The target is 7,8-dihydroneopterin aldolase: MSGDRLLLEGMEFYGFHGDIDAERALGGRFRVDVELRADLRAAGRSDSLVDTLDYVRCFQLVREVVEDRQYRLLEAVAQAIADALLEQPRAEGVRVRVAKQPPLRGGFDTFAVVIERARPAGAVEG

The starting minibinder is: SMTPAQRARMKRRLEKFLNVLYASREKGTTENLQSNTQYFPEVGPEEARASLRAILAFVDAGDLDGAERESKALLARYN

This is the structural model for those sequences.
């Protein structure tokens, strides 16, 4: 397995995630940064989109989770993003960072979660 | 004119904006409304863009009744 990565950084969306009723009703801004593990050697040789992960599609998948769904925990938002991205066969793994401003003024500017997930190895054929 | 996907996205954006407006009126704050307007679509027919600018101006002025009226009028175009 290569160490190759594709990065989508600085994605911002308006969403309605949170455990507090006001967060869910009023919404807020969410920043997402994604690092996808995939073998890029074939695409680097072929210069063809069919051999890589389409970053426009990756962006759309992230947007759909953040804008069109509602979760109480940022951990759940991050997990849903990872799941959506890993449905793509070329995605071997993903690191997802999701950040928001805290709903209460608590002495820090950002609450963020970072998760890392990988495609399950050796799925049993049915 | 807009594609069906663009119309659906515009409709969802306006519906969510109205929900934020109702919650903002109840809580007596406009900060979240102002933040939400930064995500208004940049694409669409000129009339829709003019209406979105009017909504933004109403929000900036704290005129939630004006923002509501304009938003509902625009939303009706997409039903």
């Amino acid at each position: 397995m290569s160490g190759d990565r594709l990065l989508l950084e600085g994605m911002e969306f308006y969403g309605f995630h949170g455990d507090i009723d006001a967060e869910r009703a009023l919404g807020g801004r969410f920043r997402v940064d994604v690092e996808l593990r995939a073998d890029l050697r074939a695409a680097g040789r072929s210069d063809s989109l069919v051999d890589t992960l389409d970053y426009v599609r990756c962006f759309q998948l992230v947007r759909e989770v953040v804008e069109d769904r509602q979760y109480r925990l940022l951990e759940a938002v991050a997990q849903a993003i990872a799941d959506a991205l890993l449905e793509q066969p070329r995605a071997e793994g993903v690191r997802v960072r999701v950040a928001k401003q805290p709903p209460l003024r608590g002495g820090f500017d950002t609450f963020a979660v970072v998760i890392e997930r990988a495609r399950p190895a050796g799925a049993v054929e049915g | 004119s807009m594609t069906p996907a663009q119309r659906a996205r515009m409709k969802r954006r306006l519906e969510k904006f109205l929900n934020v407006l109702y919650a903002s009126r109840e809580k007596g704050t406009t900060e979240n409304l102002q933040s939400n307007t930064q995500y208004f679509p940049e694409v669409g027919p000129e009339e829709a863009r003019a209406s979105l600018r009017a909504i933004l101006a109403f929000v900036d002025a704290g005129d939630l009744d004006g923002a509501e009226r304009e938003s509902k009028a625009l939303l009706a175009r997409y039903n």

Every structure and every effect on binding described here comes from computation, not from an experiment.

The first design makes the binder edits R9->Y + S24->A + N32->P. On the binder's first helix, R9 forms a salt bridge with target E67 and lies against the like-charged R63, while S24 grazes target L26. On the second helix, N32 rests on target L26 and makes hydrogen bonds involving backbone atoms with target Y14 and G27. Versus the starting design, this combination is predicted to bind worse. The model cannot place it reliably, so there are no new contacts to read and no single edit to blame.

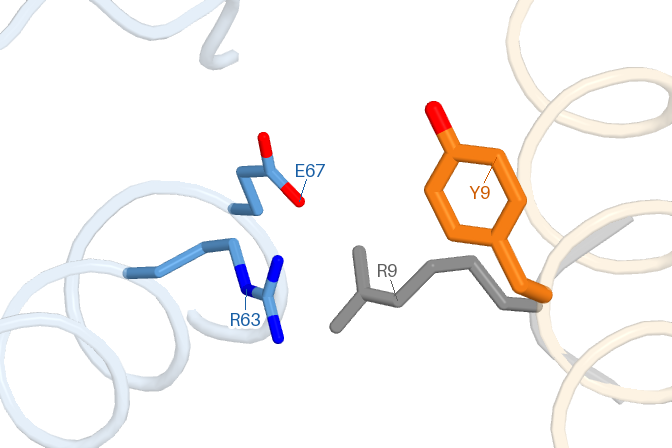
R9->Y, overlaid on the starting pose near target R63 and E67, with the old side chain in gray, the new one in orange and target residues in blue. Only one of the repeated predictions is pictured each time, with dashes for its possible hydrogen bonds; the text counts only contacts that most of the models share.

Again from the start comes A5->E + N32->P + Q38->E + Y39->F. Binder A5 has no lasting contact, N32 meets target Y14, L26 and G27, Q38 hydrogen-bonds to target R29, and Y39 lies against target F13, Y14 and R29. These edits leave the binder weaker in the prediction. Its position on the target is uncertain, and so is the cause.

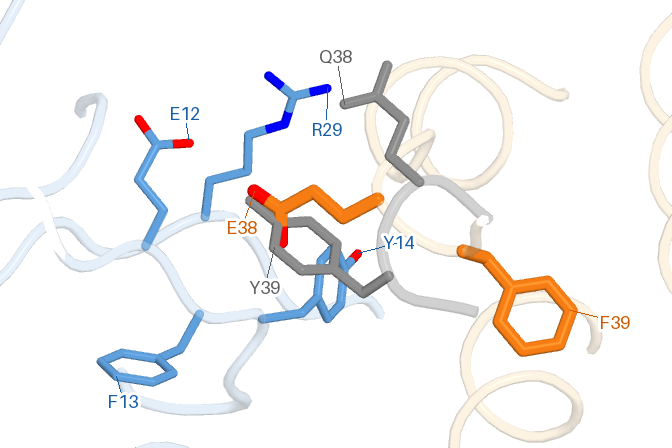
Y39->F + Q38->E, overlaid on the starting pose beside target E12, F13, Y14 and R29.

The next design is R9->K + A23->Y + S24->Y + Q38->D. Binder R9 pairs with target E67 and Q38 with target R29; the small A23 sits against target A25 and L26, and S24 brushes that same leucine. This variant is modelled as a weaker binder than the start. No dependable pose emerges, so crowding by the tyrosines is only a guess.

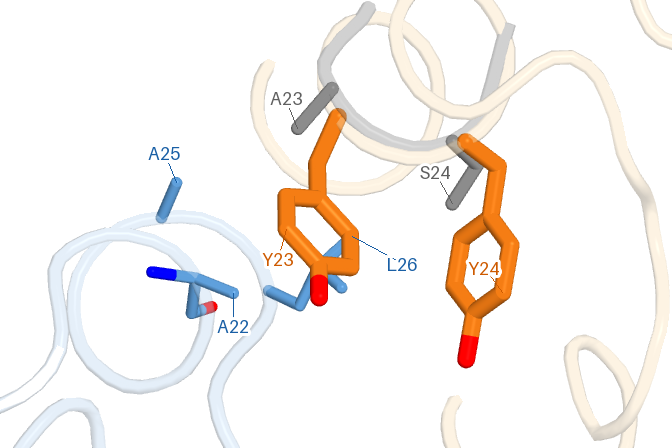
A23->Y + S24->Y, overlaid on the starting pose near target A22, A25 and L26.

R9->D + R13->K + N32->Y alters the binder's salt bridge to target E67 and its contacts with target Y14, L26 and G27; binder R13 has no regular partner. In this variant, predicted recognition of the target is poorer than at the start. The pose is unresolved, although an aspartate facing target E67 could plausibly turn attraction into repulsion.

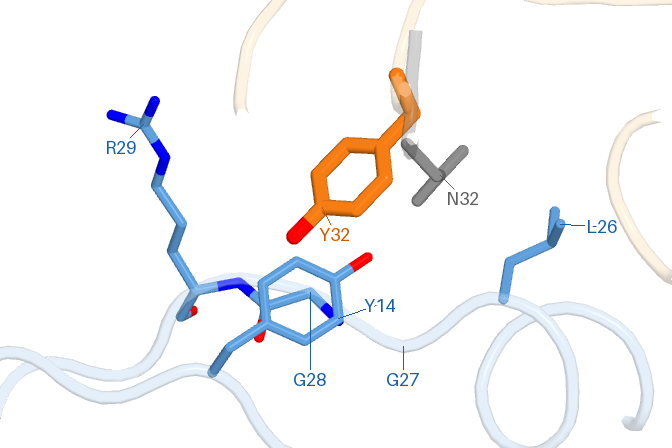
N32->Y, overlaid on the starting pose among target Y14, L26, G27 and R29.

N32->L + N36->V makes two binder asparagines hydrophobic. N32 hydrogen-bonds with target Y14 and G27, and N36 leans on target Y14. Versus the start, the pair is expected to bind worse. The model offers no trustworthy arrangement, but leucine's inability to form side-chain hydrogen bonds may contribute.

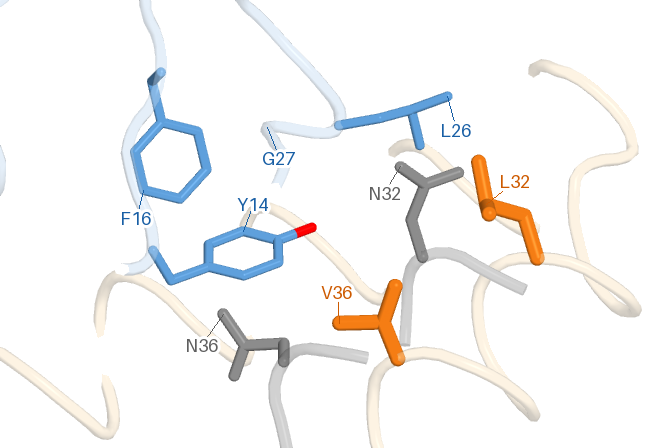
N32->L + N36->V, overlaid on the starting pose with target Y14, F16, L26 and G27.

S24->A alone removes a hydroxyl from a binder residue that only skims target L26. The edit leaves the binder with weaker predicted binding and no settled pose. So marginal a contact does not explain the result.

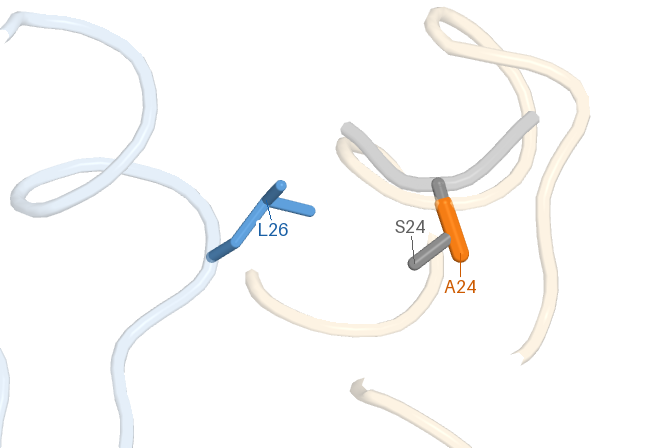
S24->A, overlaid on the starting pose next to target L26.

Next is R12->Q + K16->Y + K27->V + Q38->D. Binder R12 and K16 form salt bridges with target D68, and K16 also touches target F16 and hydrogen-bonds to the backbone of target E67. K27 lies across target A22 and L26, and Q38 bonds to target R29. This variant is computed to be a weaker binder than the start. Its placement is uncertain, but removing the positive charges facing target D68 is a plausible cost.

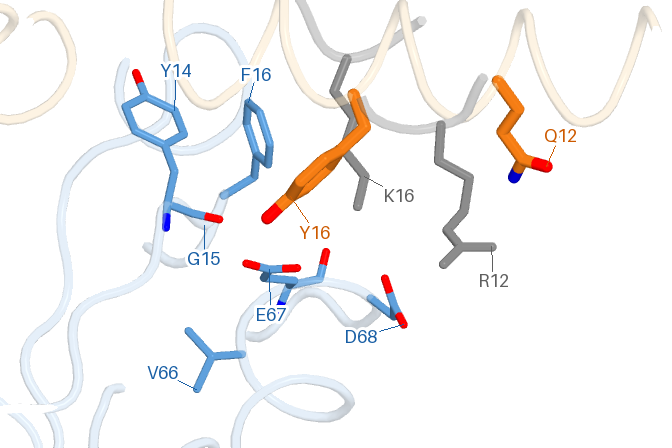
K16->Y + R12->Q, overlaid on the starting pose near target F16, E67 and D68.

V20->I adds a carbon to the binder side chain that nestles against target F16 and L26. In this variant, modelled recognition of the target is poorer than at the start. The space may suit valine's shape closely, though there is no reliable pose to confirm it.

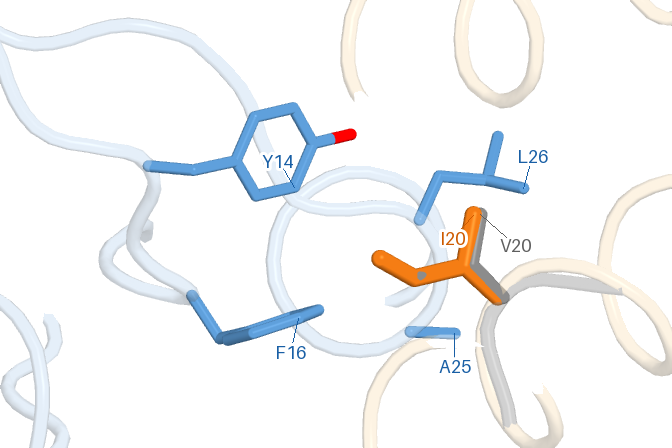
V20->I, overlaid on the starting pose among target Y14, F16, A25 and L26.

R13->Y + V20->Y + S24->Y + Y39->H changes both contacting helices. Binder R13 has no regular partner, V20 sits on target F16 and L26, S24 grazes target L26, and Y39 covers target F13, Y14 and R29. Versus the start, this set is predicted to bind worse. It cannot be placed with confidence; excess bulk at binder position 20 would fit the isoleucine result, but is not isolated here.

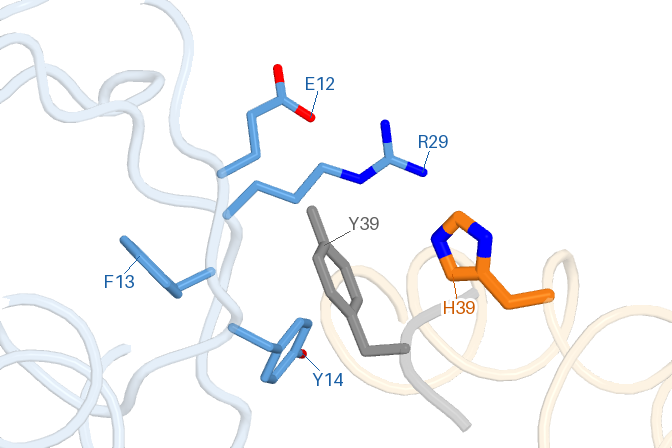
Y39->H, overlaid on the starting pose beside target E12, F13, Y14 and R29.

In K27->H + N32->P + R53->L + R77->E, the old K27 touches target A22 and L26, and N32 meets target Y14, L26 and G27. The arginines, on the binder's third and fourth helices, make no lasting contact. The edits leave the binder weaker by prediction, with no clear pose to show why. The start remains the best design so far.

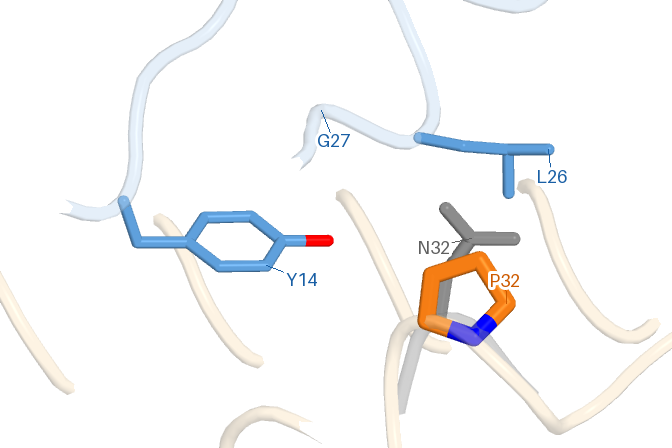
N32->P, overlaid on the starting pose near target Y14, L26 and G27.

K27->L changes only the first-helix lysine that lies across target A22 and L26. This variant is predicted to be a far stronger binder than the start. Binder L27 keeps the contact with target L26, and T29, in the adjoining binder loop, now settles against it too. A likely reading is that this nonpolar spot prefers a leucine to a chain ending in a charge, which is costly to shield from water. The edit is carried forward.

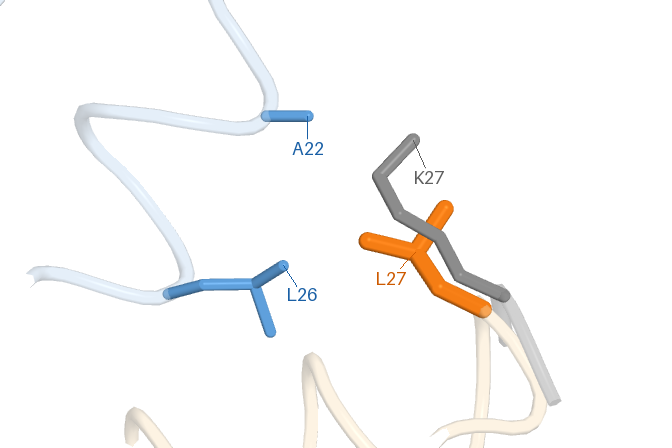
K27->L with target A22 and L26.

On that background, S35->Q + Q38->E replaces second-helix residues that each hydrogen-bond to target R29. In this variant, predicted recognition of the target is improved over the best design so far. Q35 lies along target R29, E38 forms a salt bridge with it, and binder V20 picks up contact with target L26. Charge pairing may help, but the edits are not separated, and Q38->E also appeared in an earlier, poorer combination. Both are kept.

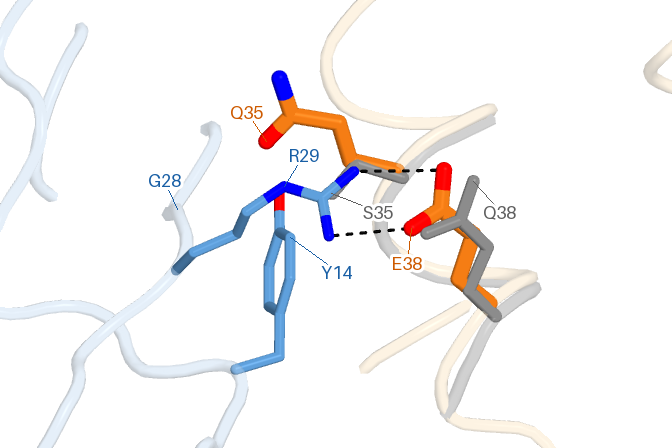
S35->Q + Q38->E with target Y14, G28 and R29.

A23->Q + N36->W enlarges binder residues that rest on target A25 and Y14, respectively. Versus the best design so far, the pair is expected to bind far worse. Q23 now reaches target L26 as well, and W36 spans target Y14 and F16, but binder K16 loses its salt bridge to target D68 and T29 leaves target L26. The larger side chains may shift the whole binder, gaining local contact at the expense of fit elsewhere. Neither is kept.

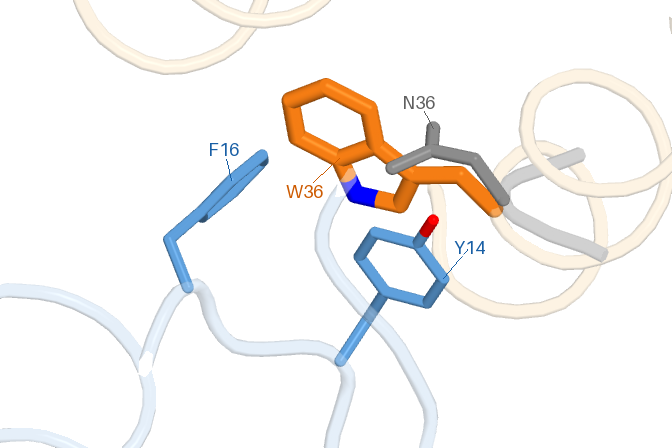
N36->W with target Y14 and F16.

N32->P + Q35->D + E38->Q + P41->I reworks the binder's second helix. N32 meets target Y14, L26 and G27, Q35 and E38 engage target R29, and P41 has no lasting contact. These edits leave the binder stronger in the prediction, and all are carried forward. P32 loses the bond to target G27 but keeps the other contacts. D35 touches target Y14 and holds target R29 through a salt bridge and a backbone hydrogen bond, while Q38 hardly reaches it and I41 stays free. Binder Y39 switches its hydrogen bond from target E12 to E67, and binder R13 and E42 approach like charges at target R63 and E12. Moving the acid to position 35 may compensate for those costs.

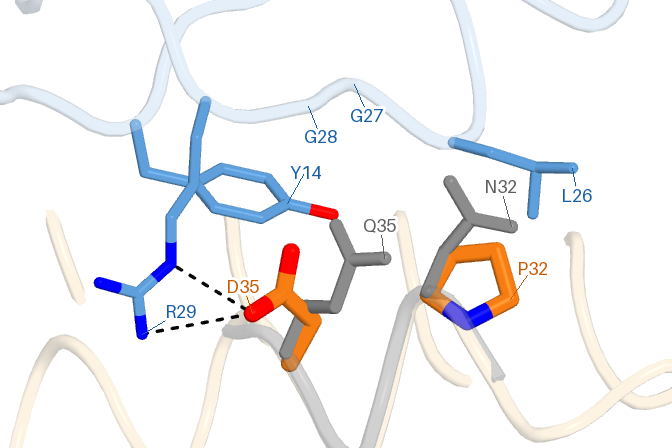
N32->P + Q35->D with target Y14, L26, G27 and R29.

Next comes R13->D + N19->Y + A23->E + T29->I. Binder R13 now pairs with target E67 near R63, N19 has no regular partner, A23 touches target A25, and T29 touches target L26. This variant is modelled as a far weaker binder than the best design so far, and is set aside. Y19 and E23 rest on target A25 and I29 on target L26, but D13 faces the like charge of target E67. Binder R12 also loses its bridge to target D68, and D35 loses part of its hold. Repulsion from the acidic patch is a likely contributor.

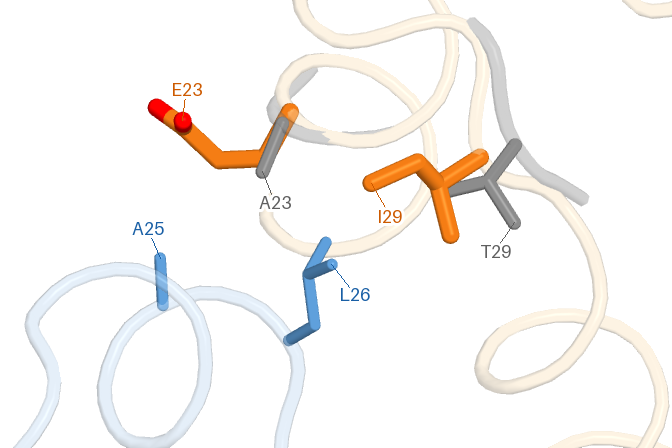
A23->E + T29->I with target A25 and L26.

P32->N + D35->S + A48->D restores two starting residues and changes one on the binder's third helix. P32 meets target Y14 and L26, D35 engages target Y14 and R29, and A48 has no lasting contact. In this variant, computed recognition of the target is improved over the best design so far, and the edits are kept. N32 regains the hydrogen bond to the backbone of target G27, S35 hydrogen-bonds to target R29 without a salt bridge, and D48 finds no steady partner. The restored hydrogen bonds may outweigh the lost charge pair, though an indirect effect of D48 is also possible.

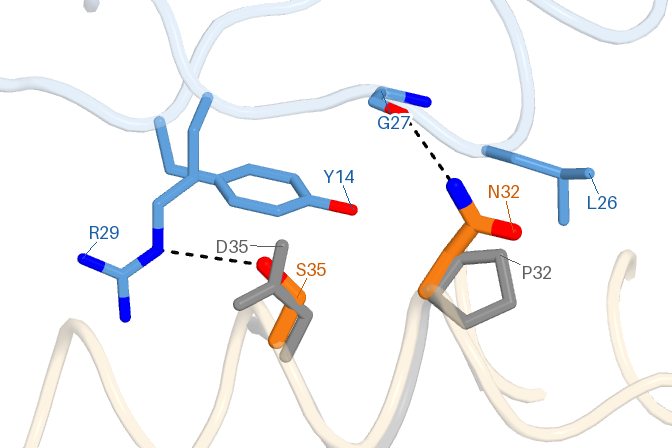
P32->N + D35->S with target Y14, L26, G27 and R29.

In R9->Q + A23->T + E42->K, the old R9 bridges to target E67 and D68 beside R63, A23 skims target A25 and L26, and E42 pairs with target R29 near E12. Versus the best design so far, this set is predicted to bind worse, and it is dropped. Q9 retains only the contact with target R63, T23 leans on target L26, and K42 just brushes target E12. Binder K16 recovers its bridge to target D68, while T29 leaves target L26. The salt bridges lost at positions 9 and 42 probably outweigh the recovery.

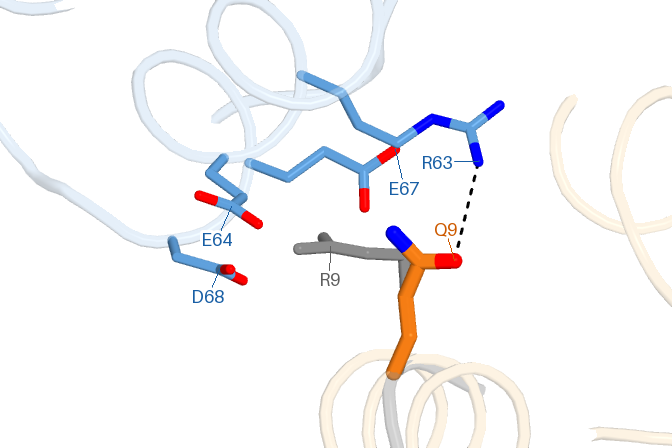
R9->Q with target R63, E64, E67 and D68.

S1->H + V20->A + S24->A + Y39->H follows. Binder S1 is free of steady contact, V20 sits on target F16 and L26, S24 grazes target L26, and Y39 lies on target F13, Y14 and E67, hydrogen-bonding to that glutamate. The edits leave the binder far weaker by prediction and are discarded. H1 and A24 change little in their contacts, but A20 no longer reaches target L26. H39 keeps the aromatic contacts and trades target E67 for a bond to the backbone of target E12. Binder R13 also loses target E67, and S35 its backbone bond to target R29, although K16 regains target D68. Smaller side chains at positions 20 and 39 may loosen the fit.

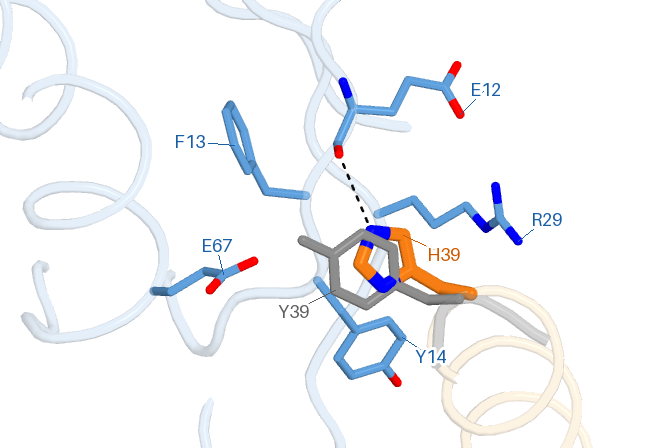
Y39->H with target E12, F13, Y14, R29 and E67.

R9->Q + R12->K + S35->L + N36->V changes the binder arginines that pair with the target's E67 and D68 patch, the serine bonded to target R29, and the asparagine on target Y14. This variant is expected to be a far weaker binder than the best design so far. Q9 hydrogen-bonds to target D68, K12 holds no steady contact, and L35 only grazes target Y14 and R29. V36 stays on target Y14, while binder T29 slips off target L26. Lost salt bridges and hydrogen bonds are the likely cause; here, lysine keeps arginine's charge without keeping its contact.

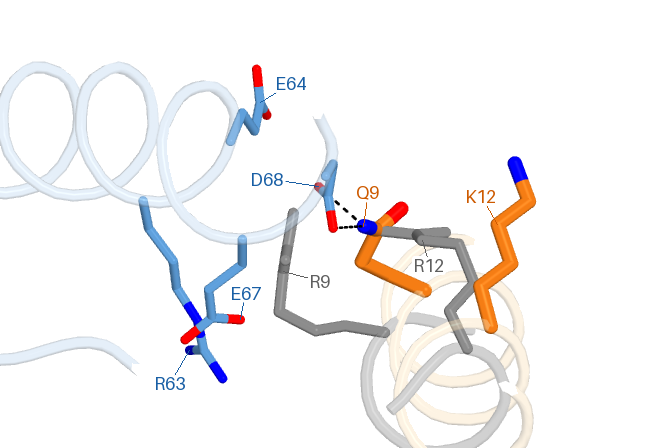
R9->Q + R12->K with target R63, E64, E67 and D68.

The best design overall is the one produced by P32->N + D35->S + A48->D: SMTPAQRARMKRRLEKFLNVLYASRELGTTENLQSNTQYFIEVGPEEDRASLRAILAFVDAGDLDGAERESKALLARYN

It has a confidently modelled interface and is predicted to bind far better than the start. Because binder positions 32, 35 and 38 return to their original residues, the net change is just K27->L + P41->I + A48->D. The latter two together improve on K27->L alone without steadily touching the target, so direct contacts do not explain their benefit.

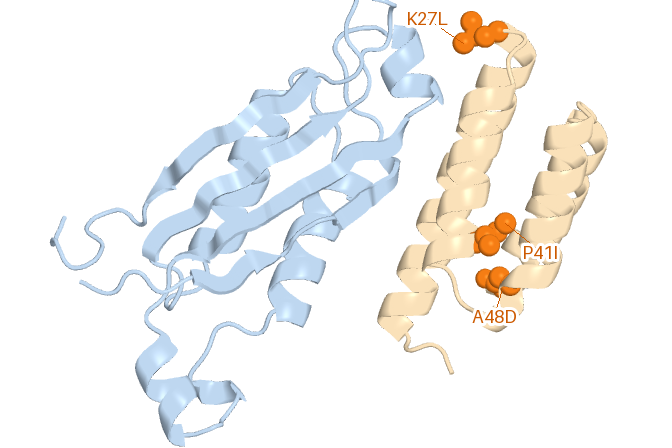
The whole final complex, with the target in pale blue, the binder in pale orange and side chains that differ from the start as orange spheres.

The predictions favor a binder that covers target F16 and L26 with moderately sized nonpolar groups. Leucine at binder position 27 has the clearest support, with T29 beside it and valine at 20, where even isoleucine fares worse. Toward target E67 and D68, they favor positive side chains: arginines at binder positions 9, 12 and 13, and lysine at 16. Along target F13, Y14, G27 and R29, they favor the binder's Y39 ring and the compact polar N32, S35 and N36, with an acidic partner for target R29, supplied in the best design by E42. Proline at 32 and glutamine or aspartate at 35 can be accommodated in some combinations.

The predictions disfavor alanine at binder position 24 and, on the less certain evidence of combined edits, removing or reversing the charges facing the acidic patch, enlarging A23, putting hydrophobic residues at 35 or 36, shrinking V20 and replacing Y39. An added contact is worth judging by what the rest of the interface gives up to make it.